Editing a nanobody against a Planctomycetales DNA methyltransferase

The target is methylated-DNA--[protein]-cysteine S-methyltransferase from Planctomycetales, possibly a single domain of it. Enzymes of this family repair DNA by moving an alkyl group from a damaged base onto one of their own cysteines.

Target sequence: MRQLELQQAVDDYFVTGILDWDLDRLDWQGISPFHRQVLLSCAKIPPGDTQTYGKLAATVGSPLAARAVGGAMANNRWPLVIPCHRVVGSNGKLTGYSGEGGVQTKRKLLDMERKLCKST

Starting nanobody (VHH): QVQLVESGGGLVQPGGRLRLSCAASGFTFNVGILQWYRQSPGTERELVAAIYSVRGVTDYGDSVKGRFTISRDNAKTTVYLEMNSLKPEDTATYYCSAFFRLADYWGRGTQVTVSS

Backbone model:
């Protein structure tokens, strides 16, 4: 079943720091083209790495749209699969996370990925 | 129902040792981030140590690095914090935490007091 496969992939992520999921399997219905573009770009950020809201906005061709990128992150329906915890403020500050636990959850995920996926 | 129960706190002299235990139940123990936090009155809760997955990769707060060791026993579903060279600054309530499938779970804490 699809639910069990996703649950196993999430469990594997907490073992390895890596979540591998086909983004075409997500239900994109009702998500604006802009939000979809932002979320797909977010999905390319490797575990243990971060990107700023502004740089993500530039990557999707809308360099002045950092606030709108924040909106896309806040409405992310698939935390972990779309790694919104890897998007940070321009000074590296953790500025938001719509998931339970907020900024502390974001910090925990980043710390884990850095320890499991980066050699130093 | 997820439960975390800390034990092993107490009063100890500076330079002493304590071992904290956290008995865990109600979740898949080998999946998730297991952590110890501490909090003194008037301060924010502070990360002490983390152990990631069954692979045993660990991380420590700067103030305890080299003195504290986090470990896990998968058969007993228990997390430990071995505390050595204790200082008065280590006085705090110590909390066990599990982060599992995007949810945080907390124990009620155990008091550690380092006093001469």
């Amino acid at each position: 079943m699809r639910q069990l496969e996703l649950q196993q992939a999430v469990d594997d992520y907490f073992v390895t720091g890596i979540l591998d999921w086909d983004l075409d399997r997500l239900d994109w219905q009702g998500i604006s083209p802009f939000h979809r573009q932002v979320l797909l770009s977010c999905a390319k950020i490797p575990p243990g790495d971060t990107q700023t809201y502004g740089k993500l906005a530039a990557t999707v061709g809308s360099p002045l749209a950092a606030r709108a990128v924040g909106g896309a992150m806040a409405n992310n329906r698939w935390p972990l699969v779309i790694p919104c915890h890897r998007v940070v403020g321009s000074n590296g500050k953790l500025t938001g996370y719509s998931g339970e636990g907020g900024v502390q959850t974001k910090r925990k995920l980043l710390d884990m990925e850095r320890k499991l996926c980066k050699s130093t | 129902q997820v439960q975390l129960v800390e034990s092993g706190g107490g009063l100890v002299q500076p330079g002493g040792r304590l071992r904290l235990s956290c008995a865990a139940s109600g979740f898949t123990f080998n999946v998730g981030i297991l952590q110890w936090y501490r909090q003194s009155p008037g301060t924010e809760r502070e990360l002490v140590a983390a152990i990631y997955s069954v692979r045993g990769v660990t991380d420590y707060g700067d103030s305890v690095k080299g003195r504290f060791t986090i470990s896990r026993d998968n058969a007993k579903t228990t997390v430990y914090l071995e505390m050595n060279s204790l200082k008065p600054e280590d006085t705090a309530t110590y909390y066990c935490s599990a982060f599992f499938r995007l949810a945080d779970y907390w124990g009620r804490g155990t008091q550690v007091t380092v006093s001469s």

The site is mostly helical. Target residues F14, V15, L109, M112 and L116 offer hydrophobic surface, as do P79 and L80 in a loop, with the charged D11, K108 and K115 alongside. Numbering runs sequentially along each chain and follows no antibody scheme. All structures and binding outcomes here are computed estimates, and none has been measured. Each variant edits the running best and is compared with it.

What does Y52L do, in CDR2 of the binder, where the tyrosine lies against target M112, K115 and L116?

Prediction: The variant is a far poorer predicted binder, with no reliable placement on the target, and the starting design stays. Leucine keeps the hydrophobic character but probably cannot cover this stretch of helix as a flat ring does.

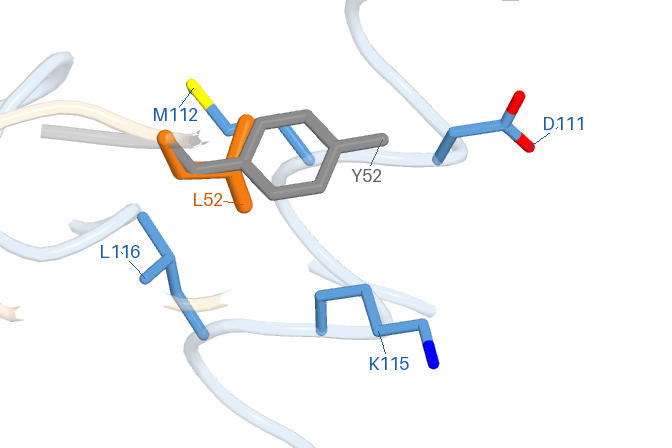
Y52L overlaid on the earlier pose near target M112, K115 and L116, with the old side chain gray, the new one orange and target residues blue. The close-ups each come from a single predicted structure, whose polar contacts are dashed; only those that persist from model to model count as bonds in the text.

What about A103K, at a CDR3 alanine that has no steady contact with the target?

Prediction: It is predicted to bind more tightly and becomes the running best. The lysine finds no steady partner either, and elsewhere binder D59 now sits near the like-charged target D111. These contacts do not explain the gain.

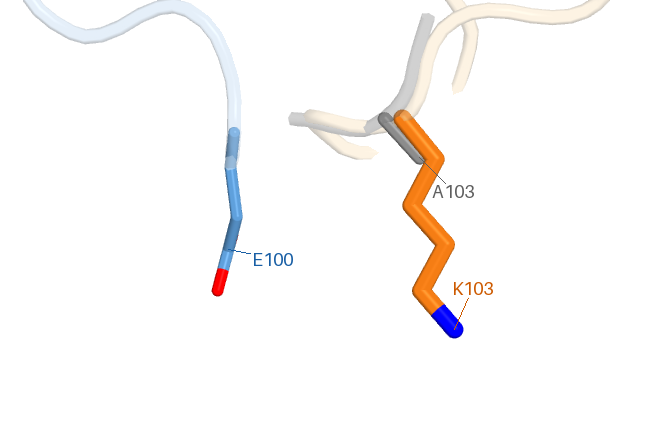
A103K shown with target E100.

How do Y52I and V57Y fare together in CDR2? Y52 rests on target M112 and K115, and V57 on K115 and L116.

Prediction: Binding is predicted to be much weaker, no dependable pose emerges, and both edits are dropped. A tyrosine at 57 may be unable to stand in for the one lost at 52, though their effects cannot be separated.

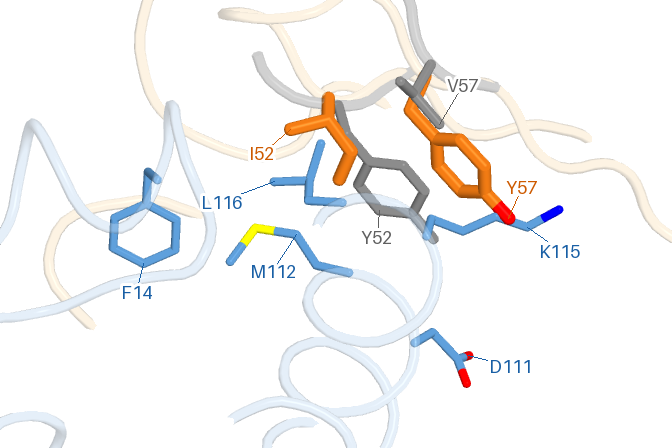
Y52I and V57Y overlaid on the earlier pose near target M112, K115 and L116.

What follows from L102I, where the CDR3 leucine nestles against target P79 and L80?

Prediction: This is a poorer predicted binder with an uncertain pose, so leucine stays. Isoleucine is the same size but branches closer to the backbone, which suggests that shape matters against this target loop.

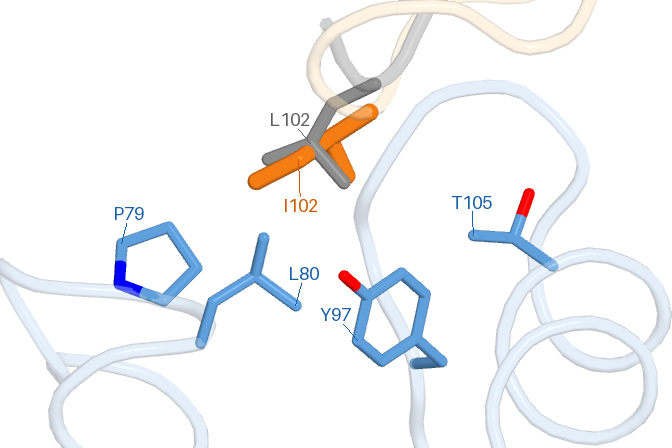
L102I shown with target P79, L80, Y97 and T105.

What happens with G32Y, at a CDR1 glycine that only grazes target F14?

Prediction: The variant is predicted to bind more weakly and is set aside. The tyrosine hydrogen-bonds to target Q7 and D11 and leans on F14, while binder Q35 bonds to K108 and binder R55 meets V15. However, binder V31 loses its packing on D11, binder I33 loses K108, and binder D59 is no longer close to D111. The ring seems to gain its contacts by displacing its neighbors.

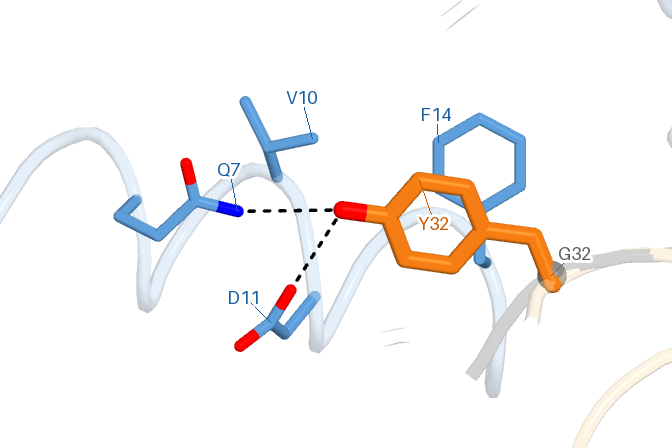
G32Y shown with target Q7, D11 and F14.

What if V31R is paired with Y52W? V31, in CDR1, touches target D11 and F14, and Y52 covers M112 and K115.

Prediction: The pair makes a much poorer predicted binder that cannot be placed with confidence, and neither edit is kept. Arginine could in principle pair with D11, and tryptophan is still aromatic, but either may be too bulky here.

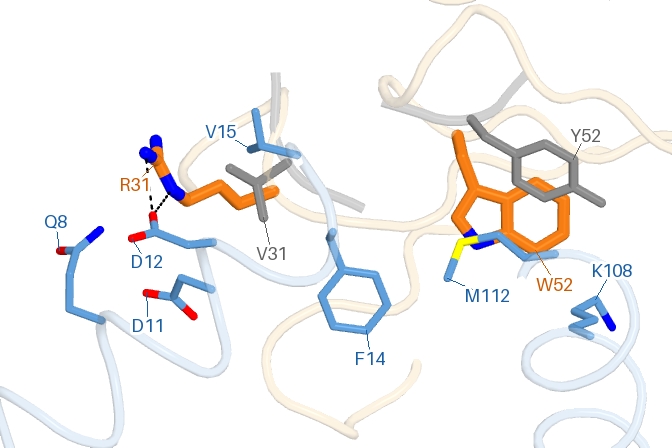
V31R and Y52W shown with target D11, F14, M112 and nearby residues.

How does the binder respond to G32R with F99Y? G32 brushes target F14, and F99, in CDR3, sits against F14 and K108.

Prediction: It is predicted to bind far more weakly, with no settled pose, and the running best stands. Arginine may crowd CDR1, or the added hydroxyl at 99 may lack room or a partner. The variant does not tell these apart.

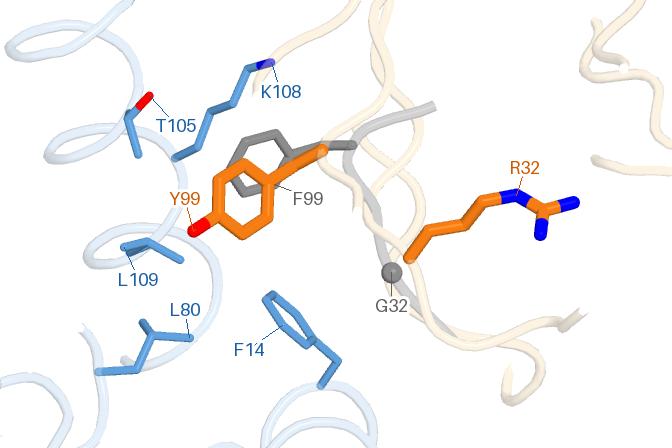
G32R and F99Y shown with target F14, L80, T105, K108 and L109.

What does Y52T do to the spot where the binder's tyrosine meets target M112 and K115?

Prediction: A far poorer predicted binder results, without a trustworthy pose, and tyrosine is retained. Threonine has a hydroxyl too, but is probably too short to replace the ring's packing.

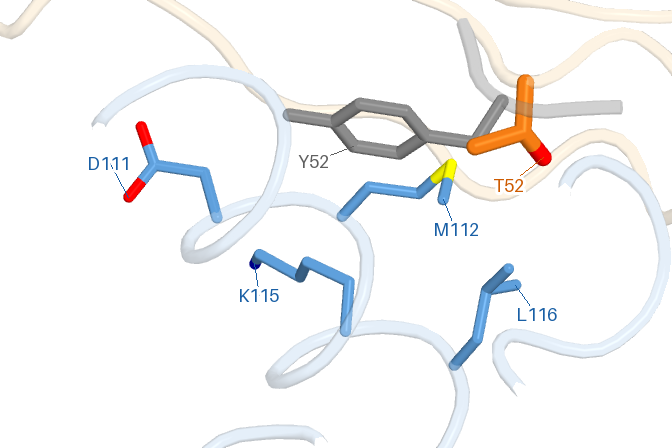
Y52T overlaid on the earlier pose near target M112, K115 and L116.

And Y52D, which puts an acid in place of that same ring on target M112 and K115?

Prediction: Predicted binding is again much weaker, the pose is unresolved, and the edit is discarded. Any attraction to K115 apparently fails to make up for the lost ring, and a charge is a poor match for methionine.

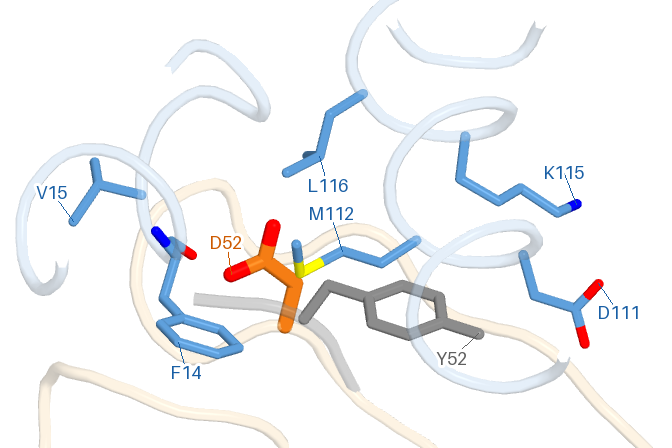
Y52D overlaid on the earlier pose near target D111, M112, K115 and L116.

What comes of V57G, which removes the CDR2 side chain lying on target K115 and L116?

Prediction: The variant is a better predicted binder and takes over as the running best. Glycine has no steady contact, but the backbone of neighboring binder T58 now hydrogen-bonds to K115. Binder D59 stops packing on that lysine, and binder R101 gains a hydrogen bond to target Q7. A smaller, more flexible residue may let the backbone approach K115.

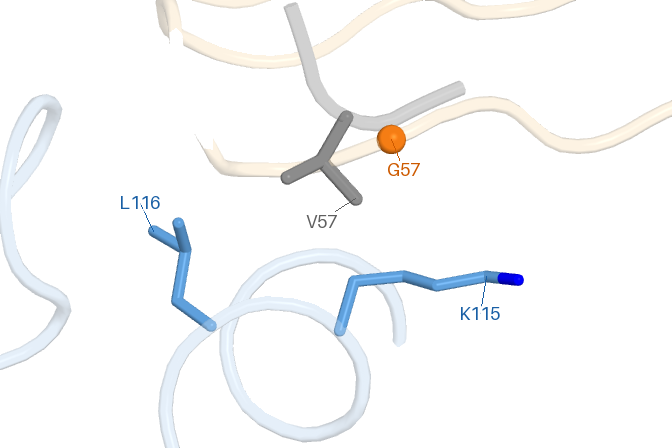
V57G shown with target K115 and L116.

What is the effect of R55T plus D104W? R55, in CDR2, just reaches target L116, and D104, in CDR3, forms a salt bridge with target K108.

Prediction: This variant is predicted to bind more tightly, and both edits carry forward. T55 makes no steady contact. W104 lies against target Q104, T105 and K108, hydrogen-bonds to T105, and bonds through its backbone to E100. Binder Q35 now hydrogen-bonds to K108, binder F99 packs on L109, and binder K103 rests on E100. The broad indole plausibly outweighs the lost salt bridge, although neither edit is tested alone.

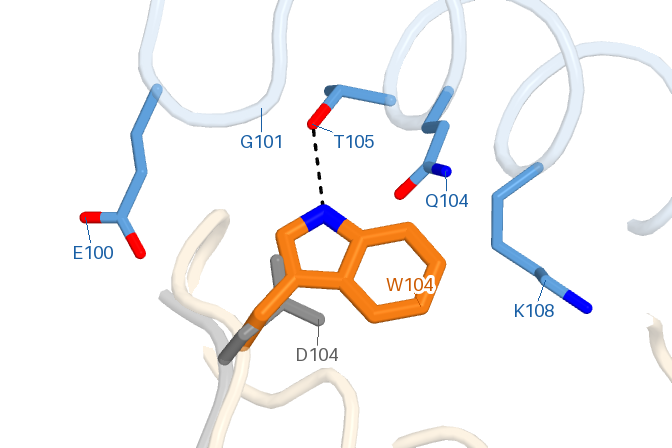
D104W shown with target E100, G101, Q104, T105 and K108.

How do Y52Q and V54L work out in CDR2? Y52 presses on target M112 and K115, while V54 has no lasting contact.

Prediction: They yield a much poorer predicted binder with no credible pose and are left behind. Loss of the ring is the likelier cause, given the single edits at 52, but V54L may contribute.

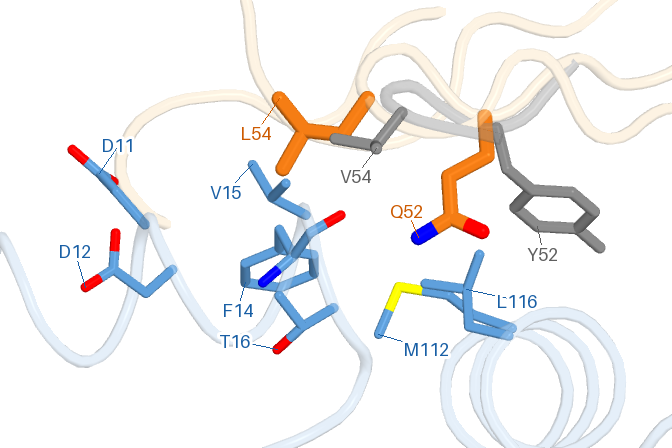
Y52Q and V54L overlaid on the earlier pose near target F14, V15, M112 and L116.

What about S53T, at a CDR2 serine in light contact with target F14 and V15?

Prediction: The variant is predicted to bind far more weakly and has no reliable pose, so serine remains. Threonine adds only a methyl group, which suggests very little spare room here.

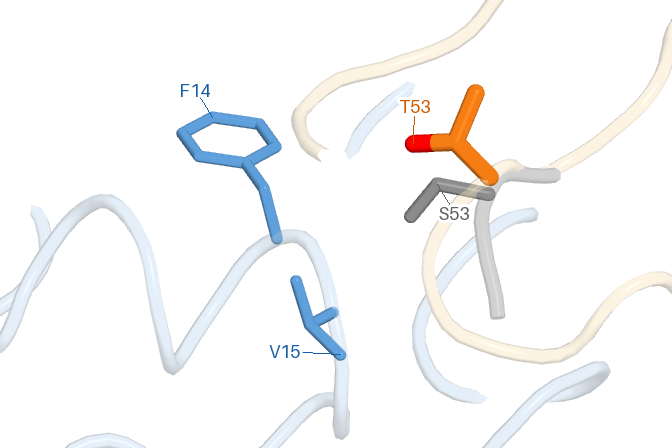
S53T overlaid on the earlier pose near target F14 and V15.

What does I33L change, where the CDR1 isoleucine fits against target K108 and M112?

Prediction: Modelled binding is much weaker, the binder's position becomes uncertain, and the edit is rejected. Size and hydrophobicity hardly change, so isoleucine's branching near the backbone probably matters for the fit or for the loop's shape.

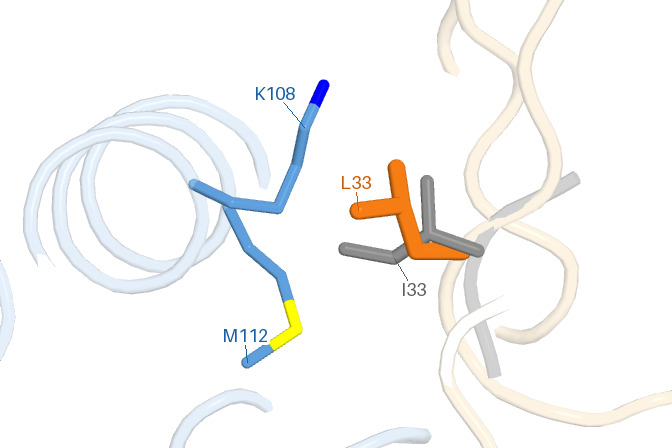
I33L overlaid on the earlier pose near target K108 and M112.

What happens with L102G, now that the binder's leucine contacts target P79, L80 and L109?

Prediction: This is a far poorer predicted binder, lacking a dependable pose, and it is not kept. Glycine presumably leaves the hydrophobic patch uncovered and may loosen CDR3 as well.

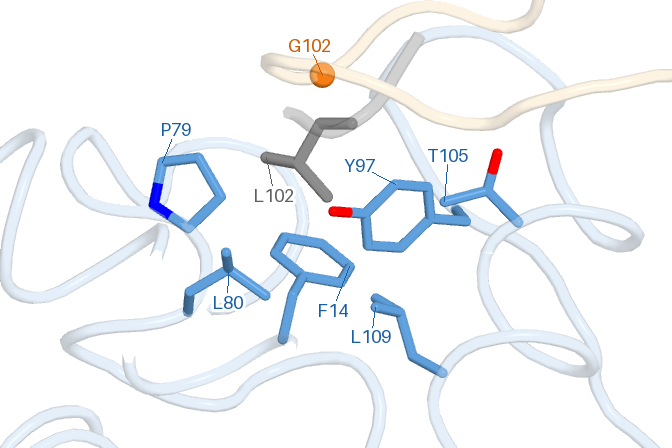
L102G overlaid on the earlier pose near target P79, L80 and L109.

How does G32A fare, at the CDR1 glycine that skims target F14?

Prediction: It is a better predicted binder and becomes the running best. Alanine has no steady contact itself, but binder V31 gains packing on target V15, and binder K103 forms a salt bridge with target E100. A methyl group may steady CDR1 without the crowding that tyrosine seems to cause.

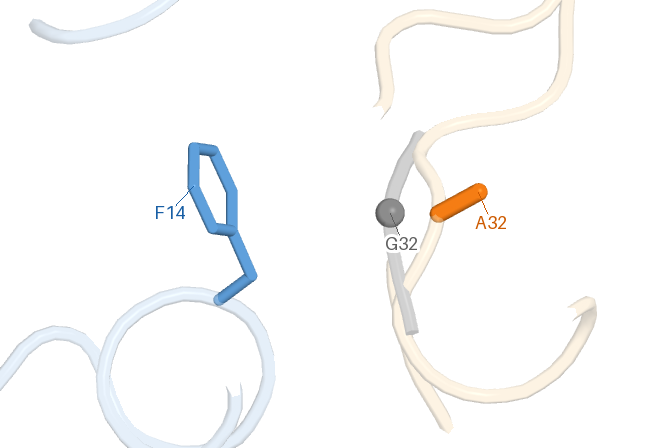
G32A shown with target F14.

What does L102R bring to the binder position that packs against target P79, L80 and L109?

Prediction: The variant is predicted to bind much more weakly, no clear pose is found, and leucine is retained. A long, charged side chain likely suits this nonpolar patch badly. Together with the isoleucine and glycine variants, this points to a need for both leucine's shape and its hydrophobicity.

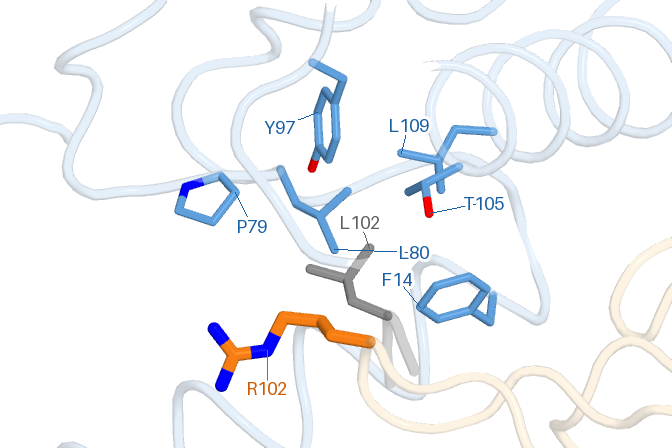
L102R overlaid on the earlier pose near target P79, L80 and L109.

What about T55S, where the CDR2 threonine makes only glancing contact with target V15 and L116?

Prediction: Predicted binding is about the same, and the running best keeps its threonine. Serine still grazes L116, so the methyl group appears to contribute little at this edge of the interface.

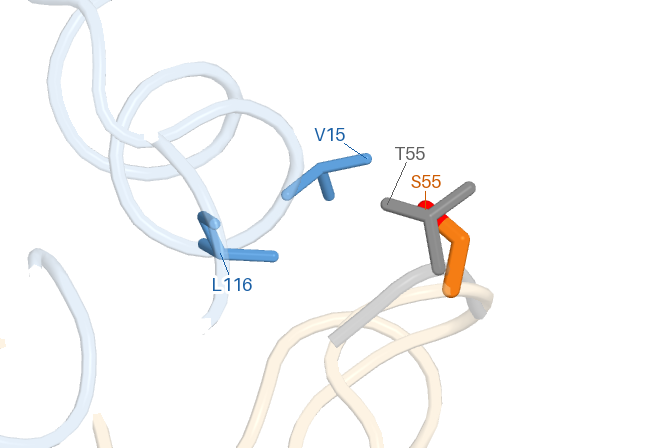
T55S shown with target V15 and L116.

The best design overall carries G32A, R55T, V57G, A103K and D104W. It is a far better predicted binder than the start, and its interface is modelled with confidence.

Final sequence: QVQLVESGGGLVQPGGRLRLSCAASGFTFNVAILQWYRQSPGTERELVAAIYSVTGGTDYGDSVKGRFTISRDNAKTTVYLEMNSLKPEDTATYYCSAFFRLKWYWGRGTQVTVSS

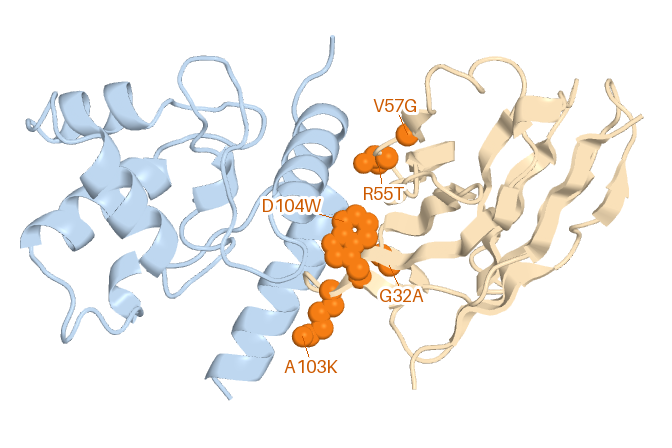
The final complex, with the target pale blue, the binder pale orange and side chains that differ from the start as orange spheres.

What does this target want from a binder? The predictions favor closely fitted hydrophobic side chains at the center: tyrosine at 52 on target M112 and K115, isoleucine at 33 on K108 and M112, and leucine at 102 on P79, L80 and L109. Binder F99 covers target F14, T105, K108 and L109, and binder V31 meets D11 and V15, though both are edited only in pairs. Tryptophan at 104, which arrives with R55T, extends the packing to target Q104 and T105.

Around this core, the predictions favor polar partners. Binder R101 pairs with target D11 and Q7, K103 with E100, Q35 with K108, and both D59 and the T58 backbone with K115. Small residues suit the tight or flexible spots: serine at 53, which hydrogen-bonds to the backbone of target F14 and V15, alanine at 32 and glycine at 57. Position 55 accepts threonine or serine.

The predictions argue against replacing Y52, putting bulk at 32, and removing the side chain or adding a charge at 102. Even edits as mild as I33L, S53T and L102I are predicted to weaken binding, so similar chemistry is no guarantee of a similar fit.